Client: What surface of the target does this nanobody cover?

Consultant: A patch on an HtaA domain-containing protein from Citricoccus, made of a helix with arginines and aromatic residues, a loop bearing histidines and a methionine, and a second loop near the C-terminus.

Client: Here is the target: MTTTQIGLLWGVHARFRGYLERLEDGRIEVSDGALIDPDQRIFFPAMAEEPGCFAGAVHFTGHHGMLALTLARPQLMDGLLTVEDPFPDSVPGARLDVVVVRETDGTTTLTEAGADLFLGTYAPGMSFDPVTVTCGGNG

And the starting nanobody: EVKLVESGGGLVQPGGSLRLSCAASGSTDIFAIMGWYRQTPGKQRDLVADIFRNGRAYYGDSVKGRFTISRDNTKNTVYLQMNSLKPEDTAVYYCYGVDSDFNEYWGQGTQVTVSS

This is the structural model for those sequences.
């Protein structure tokens, strides 16, 4: 993680990451400018001149291909964190709501659409890891 | 306290069938993943099959087409229907579960013996 870069810092779900790390074939990989910090959180760099939009992707894979999930180009707007819709039948530019974000403290809860993204392993309304916008001034 | 309790093991002739059951007690959460591993003496545990809360299932190559995994989320219970059993299927079968916080749980095992 670069020390001066503004971005979104999100661990997604700590126990989910831990489970993947214990799987023989589990992998957590980043692309498109995203980084994993020493605490295993994902840093998504801010996109220039696009407030609330972030670059990068994280890819979670394992369990013989049954777990395959991508969170790409998150956007944080009006207390909602969205990603590019990763489903094969989505139209270009479609977004998927992942978590509702409480703006006062960054705590998150899974939406119904986000539950589909996690293949039914989580219920809507469950707490996920908090989000943080790392630094800088107003978006 | 969360416990996984297996049942349904036993002795069966080659070509026969058995149905294993495993119920999770002590938890109100529906498990994210439930499944079965097996272990033969002197070997490591092998994944037999597992099934996600939404019904997606994976099978080990040696049992694919012969075994069927299913679950009843209202009872937090997983089933393994084992058909066309072979002597090579002889093992202790362990129930395995992962809750919605990805804590892992194991049953104590049930013996399946396939012998003429």
């Amino acid at each position: 993680m670069t020390t001066t870069q503004i971005g979104l810092l999100w661990g997604v779900h700590a126990r989910f990451r831990g489970y993947l790390e214990r799987l023989e074939d589990g992998r957590i990989e980043v692309s498109d400018g995203a980084l994993i910090d020493p605490d295993q959180r994902i840093f998504f760099p801010a996109m220039a001149e696009e407030p609330g939009c972030f670059a990068g992707a994280v890819h979670f894979t394992g369990h013989h291909g049954m777990l395959a999930l991508t969170l790409a180009r998150p956007q944080l707007m009006d207390g909602l964190l969205t990603v590019e819709d990763p489903f094969p039948d989505s139209v270009p530019g479609a977004r998927l709501d992942v978590v509702v974000v409480r703006e006062t403290d960054g705590t998150t809860t899974l939406t119904e659409a986000g539950a589909d993204l996690f293949l039914g392993t989580y219920a809507p309304g469950m707490s996920f890891d908090p989000v943080t916008v790392t630094c800088g001034g107003n978006g | 306290e969360v416990k996984l309790v297996e049942s349904g093991g036993g002795l069966v002739q080659p070509g026969g069938s058995l149905r294993l059951s495993c119920a999770a007690s002590g938890s109100t959460d529906i498990f994210a993943i439930m499944g079965w591993y097996r272990q033969t003496p002197g070997k490591q545990r092998d994944l037999v099959a597992d099934i996600f809360r939404n019904g997606r299932a994976y099978y080990g190559d040696s049992v694919k087409g012969r075994f069927t995994i299913s679950r009843d989320n209202t009872k937090n219970t997983v089933y393994l229907q084992m058909n066309s059993l072979k002597p090579e299927d002889t093992a202790v079968y362990y129930c395995y579960g992962v809750d919605s916080d990805f804590n892992e749980y194991w049953g104590q095992g049930t013996q399946v013996t396939v012998s003429s």

Consultant: Numbering is sequential along each chain, not by an antibody scheme. Structures and binding changes alike come from a model's predictions, not from measurement. Every edit is in the binder, and each design is compared with its parent, the best design so far.

Client: The first design has I30P and F102W. I30 has no steady contact, while F102 in CDR3 sits against target R15, F16, Y19 and Y122. Better, worse or a tie?

Consultant: Predicted better, so it becomes the parent. W102 keeps those contacts, reaches target T121 and hydrogen-bonds to Y122. The larger ring probably fills this site more fully, though P30, still out of contact, could help by stiffening CDR1.

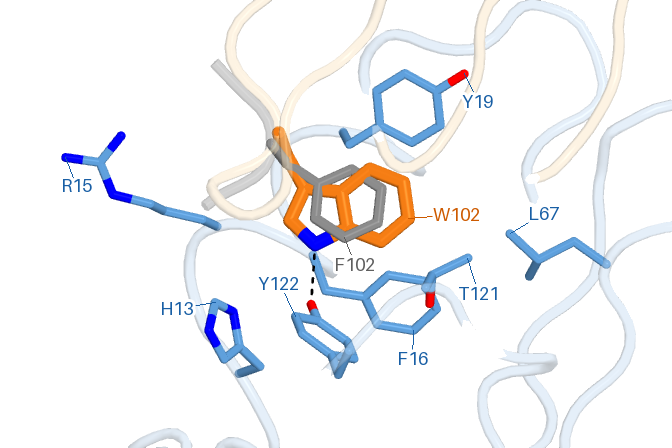
F102W by target R15, F16, Y19 and Y122, with the old side chain gray, the new one orange and target residues blue. The close-ups each come from a single predicted structure, whose polar contacts are dashed; the text counts only contacts that most of the models share.

Client: Next, A57T and W102F. A57 grazes target M66, and W102 has the contacts just described. Is binding impaired?

Consultant: Yes, in the prediction. T57 still only grazes M66, while F102 loses target Y19, T121 and the hydrogen bonds to R22 and Y122. That points toward the smaller ring as the cause.

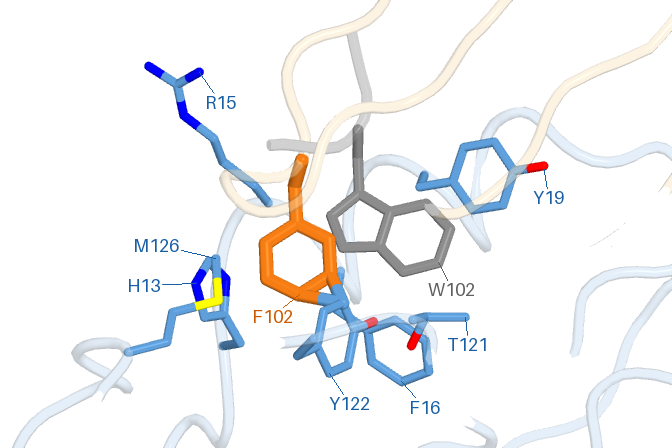
W102F among target R15, F16, Y19 and Y122.

Client: Do A32L, F52N, N54D and D101E raise, lower or preserve binding? On the target, A32 touches T121, F52 lies against H63, M66 and L67, N54 brushes L119, and D101 meets R15.

Consultant: They lower predicted binding. E101 gains a salt bridge to target R15, and L32 and D54 change little, but N52 keeps only M66. A small polar side chain probably covers that largely hydrophobic patch poorly.

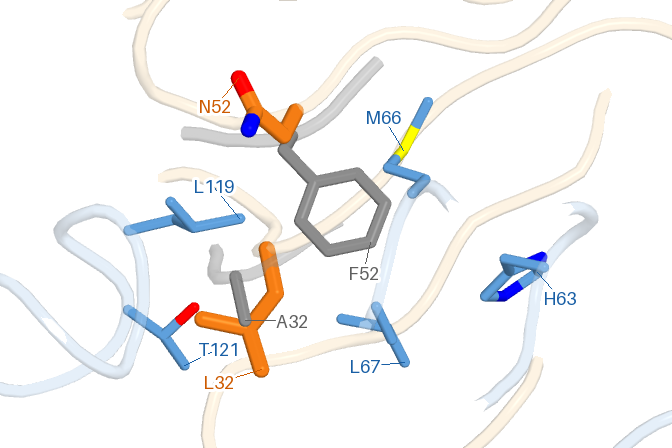
F52N and A32L near target H63, M66, L67 and T121.

Client: What do D50E, F52Y, R56S and D101L do? D50 hydrogen-bonds to target H63, F52 covers H63, M66 and L67, R56 rests on M66, and D101 on R15.

Consultant: They weaken modelled binding. E50 keeps its hydrogen bond. Y52 reaches target L119 and bonds to the L67 backbone but leaves H63, while S56 and L101 hardly reach their partners. Those losses may outweigh the gains.

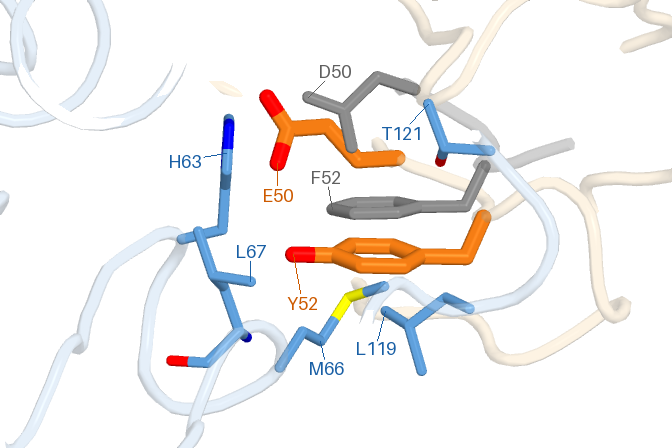
F52Y and D50E beside target H63, M66, L67 and L119.

Client: How would you tag F31M, A32L, R53I and A57T? F31 has no steady contact, A32 touches target T121, R53 hydrogen-bonds to the backbone of G120 and T121, and A57 grazes M66.

Consultant: Far better, as predicted, and this is the new parent. Binder L32, I53 and W102 all meet target L119, with W102 leaving T121 and Y122. M31 and T57 add no contacts. Burying that leucine plausibly repays the lost hydrogen bonds, but no edit can take sole credit.

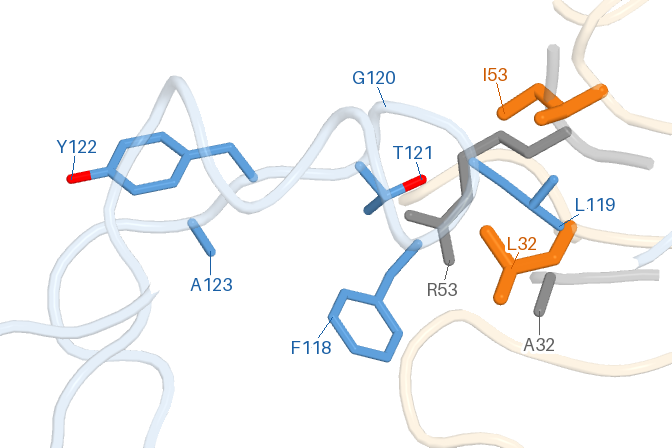
R53I and A32L against target L119, G120 and T121.

Client: Take D50Y and V98F. D50 hydrogen-bonds to target H63, and V98 rests on Y19. Does binding suffer?

Consultant: Severely, by prediction. The model cannot place this binder reliably, so there are no new contacts to read. Two large rings may crowd sites that suit small side chains.

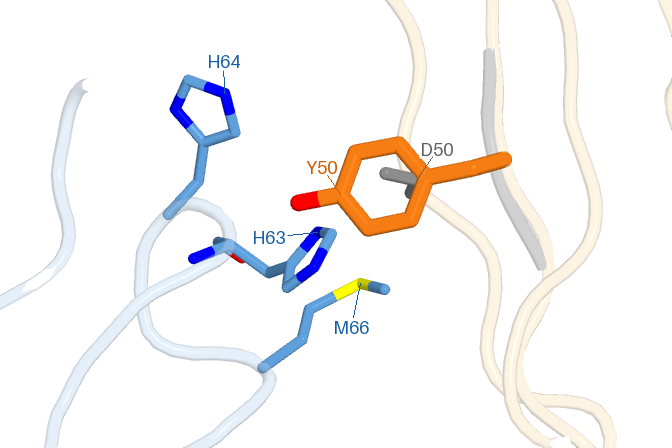
D50Y, laid onto the parent's pose, near target H63, H64 and M66.

Client: Which way do D50R and R56Y move binding? Besides D50's bond to target H63, R56 lies on M66 and hydrogen-bonds to its backbone.

Consultant: They lower it sharply in the model, again with no trustworthy pose. Arginine cannot stand in for aspartate as a hydrogen-bond acceptor, which may matter, but either edit could be responsible.

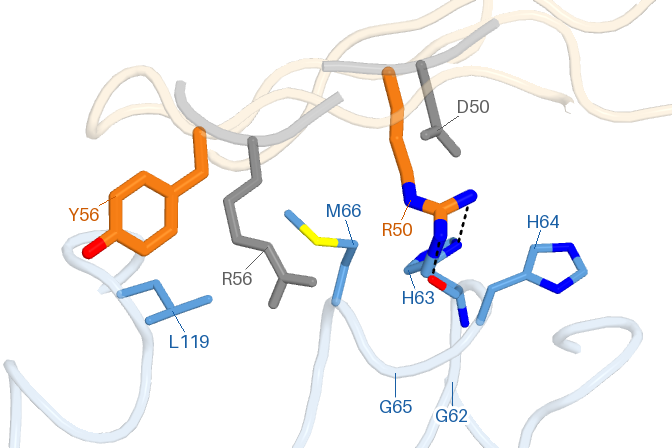
D50R and R56Y by target H63, H64 and M66.

Client: What comes of I33V, Y58F and Y96V? I33 touches target H63, Y58 covers H64 and M66, and Y96 skims H63.

Consultant: Predicted binding is much weaker, and the placement is uncertain. All three trim side chains facing the histidine loop, so lost packing is a possible cause.

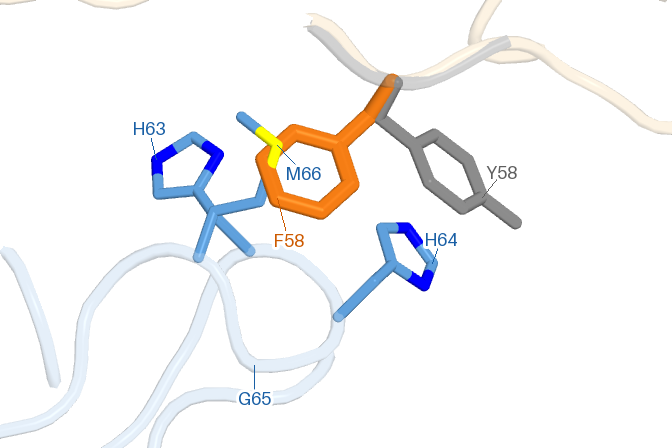
Y58F, overlaid on the parent's pose, beside target H63, H64 and M66.

Client: Better, worse or level for R56Y, Y58S and N103E? R56 and Y58 both rest on target M66, Y58 also on H64, and N103 brushes R15.

Consultant: Far worse, the model says. E103 forms a salt bridge with target R15, but Y56 lacks the bond to the M66 backbone, and S58 leaves H64 and scarcely reaches M66. Binder I53 and W102 also lose target L119. An extra charge pair seems a poor trade for all that.

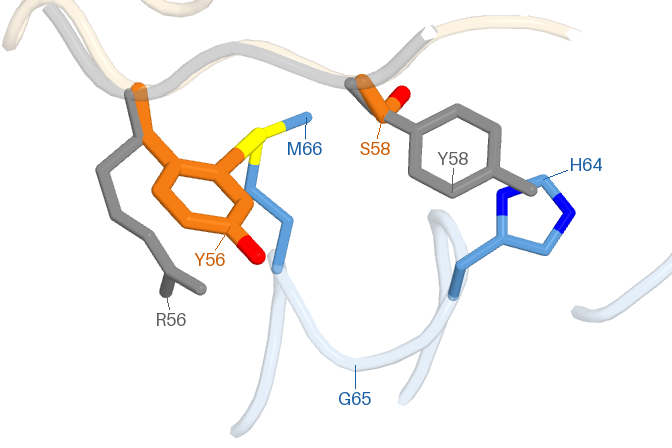
R56Y and Y58S near target H64, G65 and M66.

Client: Do I33F, F52L, Y58F and S100V impair binding? I33 meets target H63, F52 spans H63, M66, L67 and L119, Y58 covers H64 and M66, and S100 grazes T121.

Consultant: Yes, heavily, in the prediction. F58 keeps its partners and V100 touches little. F33 reaches target L119, but L52 loses H63 and L67, binder L32 and I53 come off L119, and R56 loses its hydrogen bond. The bulkier F33 may displace its neighbours.

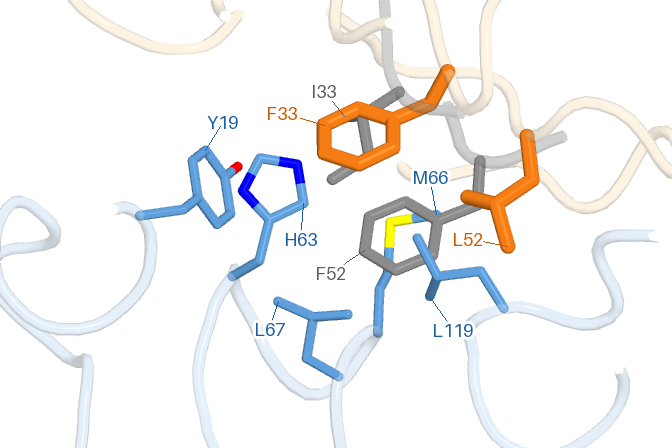
F52L and I33F among target H63, M66, L67 and L119.

Client: Is binding raised, lowered or preserved by L32Y, F52Y, Y58V and N103L? L32 touches target L119 and T121, N103 brushes R15, and F52 and Y58 sit as before.

Consultant: The computed binding is much lower. Y32 trades target L119 for Y122 and a bond to the T121 backbone, and Y52 leaves H63. V58 keeps its partners, while L103 has none. Binder I53 and W102 also leave target L119, suggesting that the hydrophobic cluster has loosened.

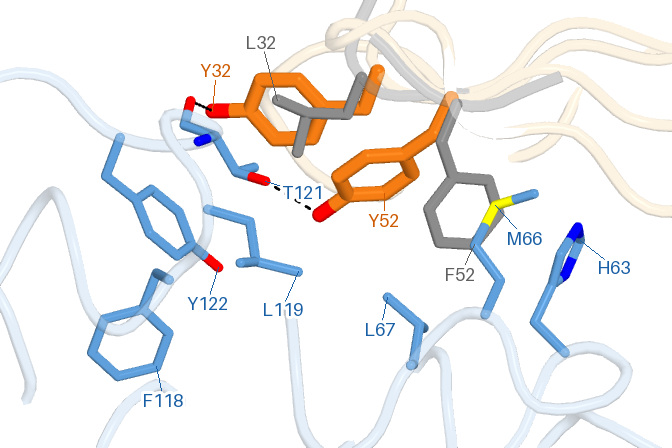
F52Y and L32Y by target H63, L119, T121 and Y122.

Client: What is the effect of F52K, T57D, Y58R and Y96F? F52 and Y58 flank target M66, which T57 grazes, and Y96 skims H63.

Consultant: A large predicted weakening, with no dependable pose. Three new charges around a methionine would probably be costly to bury.

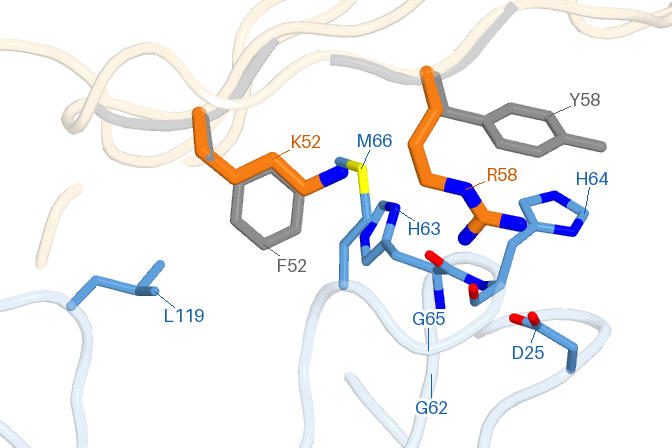
F52K and Y58R, superimposed on the parent's pose, near target H63, H64 and M66.

Client: Your tag for T57S and S100L? The old residues only graze target M66 and T121, respectively.

Consultant: A predicted tie, so the parent stays. S57 remains marginal and L100 settles on target T121, while binder L32, I33 and I53 each lose a contact. Gains and losses may cancel.

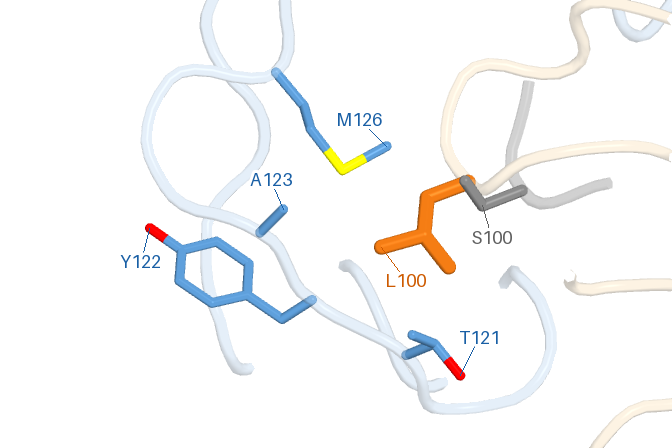
S100L beside target T121, Y122 and M126.

Client: Now F52Y, V98I, D101R and N103V. F52 spans its four partners, V98 rests on target Y19, D101 forms a salt bridge with R15, and N103 brushes R15. Is binding harmed?

Consultant: Greatly, in the model, which settles on no clear pose. R101 could repel target R15, and every design with Y52 has fallen so far, though always alongside other edits.

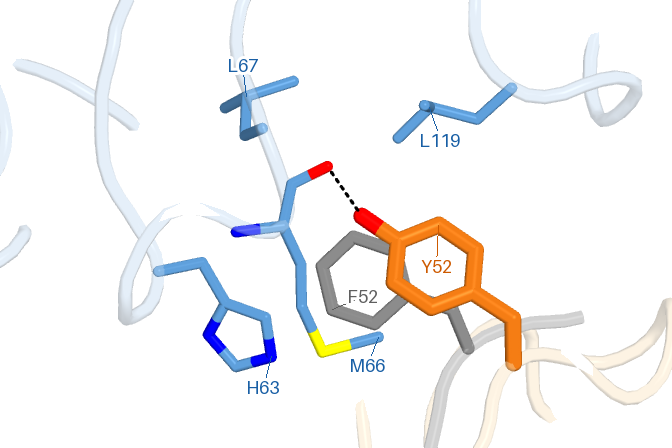
F52Y near target H63, M66, L67 and L119.

Client: Do F52M and S100T raise, lower or preserve it? F52 again covers target H63, M66, L67 and L119, and S100 grazes T121.

Consultant: They roughly preserve predicted binding, and the parent is kept. M52 retains only target H63 and M66, T100 skims M126, and W102 leaves L119. A flexible hydrophobic chain apparently can replace the ring. Unlike N52, L52 and Y52 in the readable poses, it still reaches H63.

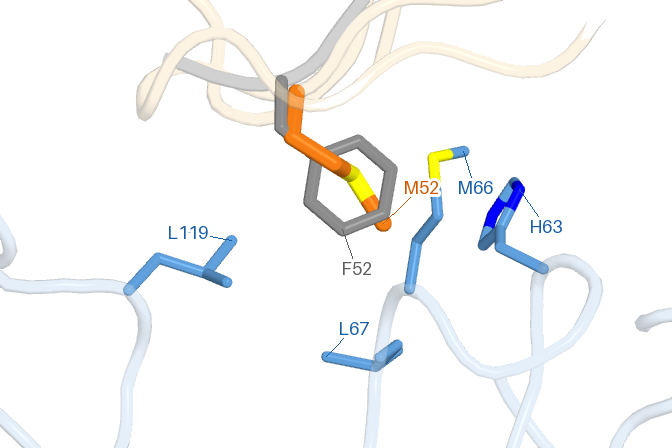
F52M among target H63, M66, L67 and L119.

Client: What do D29F, D101S and N103T do? D29 has no steady contact, D101 pairs with target R15, and N103 brushes it.

Consultant: They strengthen predicted binding, giving a new parent. F29 grazes target Y122 and A123, while S101 and T103 stay by R15, with no salt bridge. W102 regains its backbone bond to target R22, and I53 leaves L119. These small shifts don't clearly explain the gain, but the salt bridge looks dispensable.

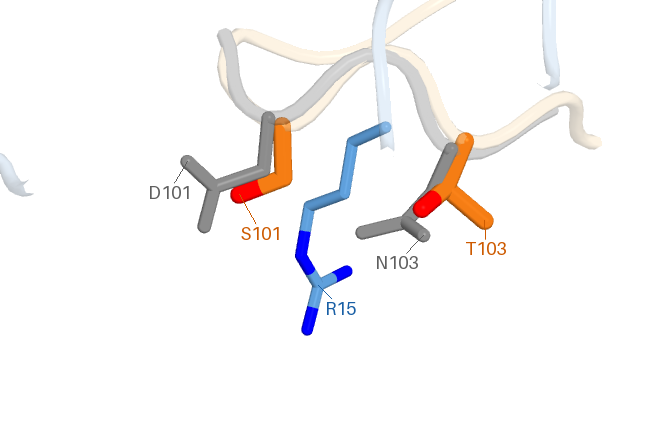
D101S and N103T next to target R15.

Client: L32V and R56W: better, worse or tied? L32 touches target L119, and R56 lies on M66 and bonds to its backbone.

Consultant: Predicted far worse. W56 meets target M66 and L119 but lacks the hydrogen bond. V32 shifts to target T121, and W102 from L119 to Y122. Both the missing bond and the shorter reach at position 32 could contribute.

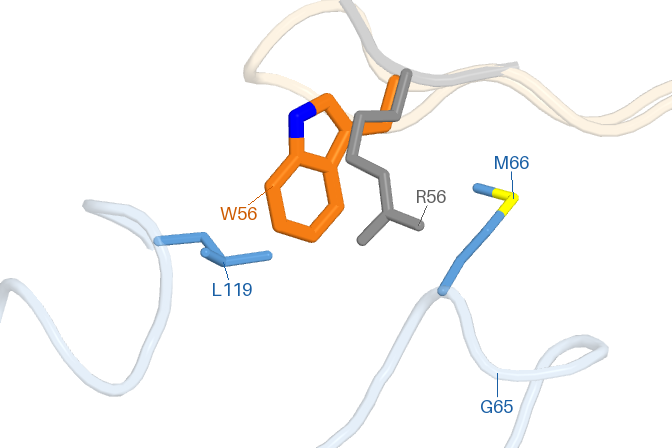
R56W by target G65, M66 and L119.

Client: Is binding impaired by F29S, I33V and R56D? F29 grazes target Y122 and A123, I33 bridges Y19 and H63, and R56 holds M66.

Consultant: Yes, a steep drop is predicted. S29 has no steady contact, V33 loses target Y19 and barely reaches H63, and D56 only skims M66. W102 again leaves target L119. The shorter side chains probably cannot span the gaps.

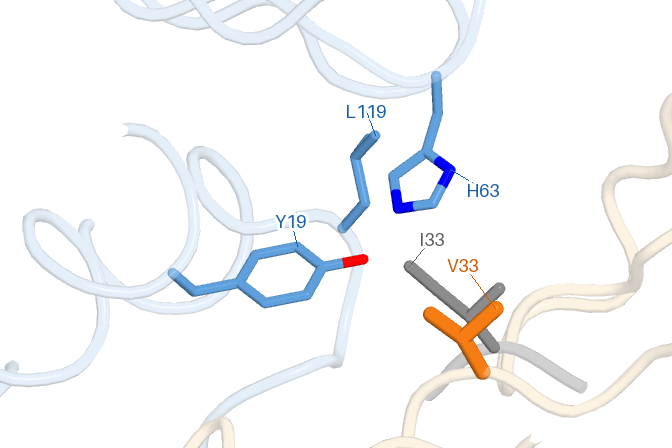
I33V near target Y19, H63 and L119.

Client: Which design is best overall?

Consultant: The one that added D29F, D101S and N103T, carrying forward I30P, F31M, A32L, R53I, A57T and F102W. It has a confidently modelled interface and is predicted to bind far better than the start.

Its sequence is: EVKLVESGGGLVQPGGSLRLSCAASGSTFPMLIMGWYRQTPGKQRDLVADIFINGRTYYGDSVKGRFTISRDNTKNTVYLQMNSLKPEDTAVYYCYGVDSSWTEYWGQGTQVTVSS

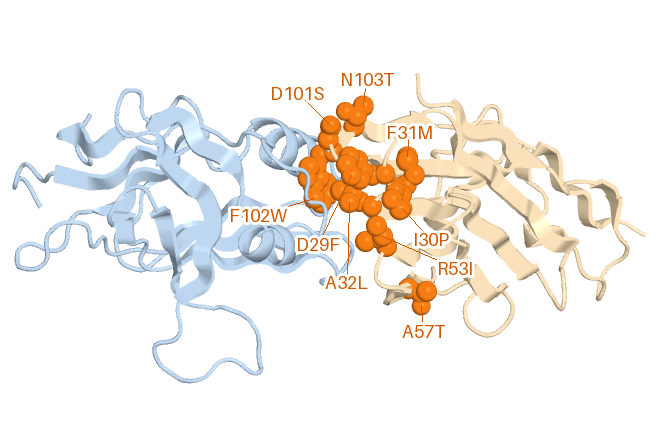
The final complex, with the target pale blue, the binder pale orange and side chains that differ from the start as orange spheres.

Client: So what does this target want from a binder?

Consultant: The predictions favor hydrophobic coverage edged with a few polar contacts. At the target's helix, they favor binder W102 against R15, F16 and Y19, reaching across to L67 and L119, with V98 on Y19 and E104 paired with R22, though E104 was never varied. Binder L32 helps cover target L119, and I33 links Y19 to H63.

At the histidine loop, they favor binder D50 bonded to target H63, phenylalanine or methionine at 52, R56 holding the M66 backbone, and Y58 over H64 and M66. Binder positions 57 and 100 seem tolerant, and target R15 needs no acidic partner at 101.

They disfavor polar or charged residues at binder position 52, shortening 32 or 33, and replacing D50, R56 or Y58. These edits all came in groups, so each warning is an inference.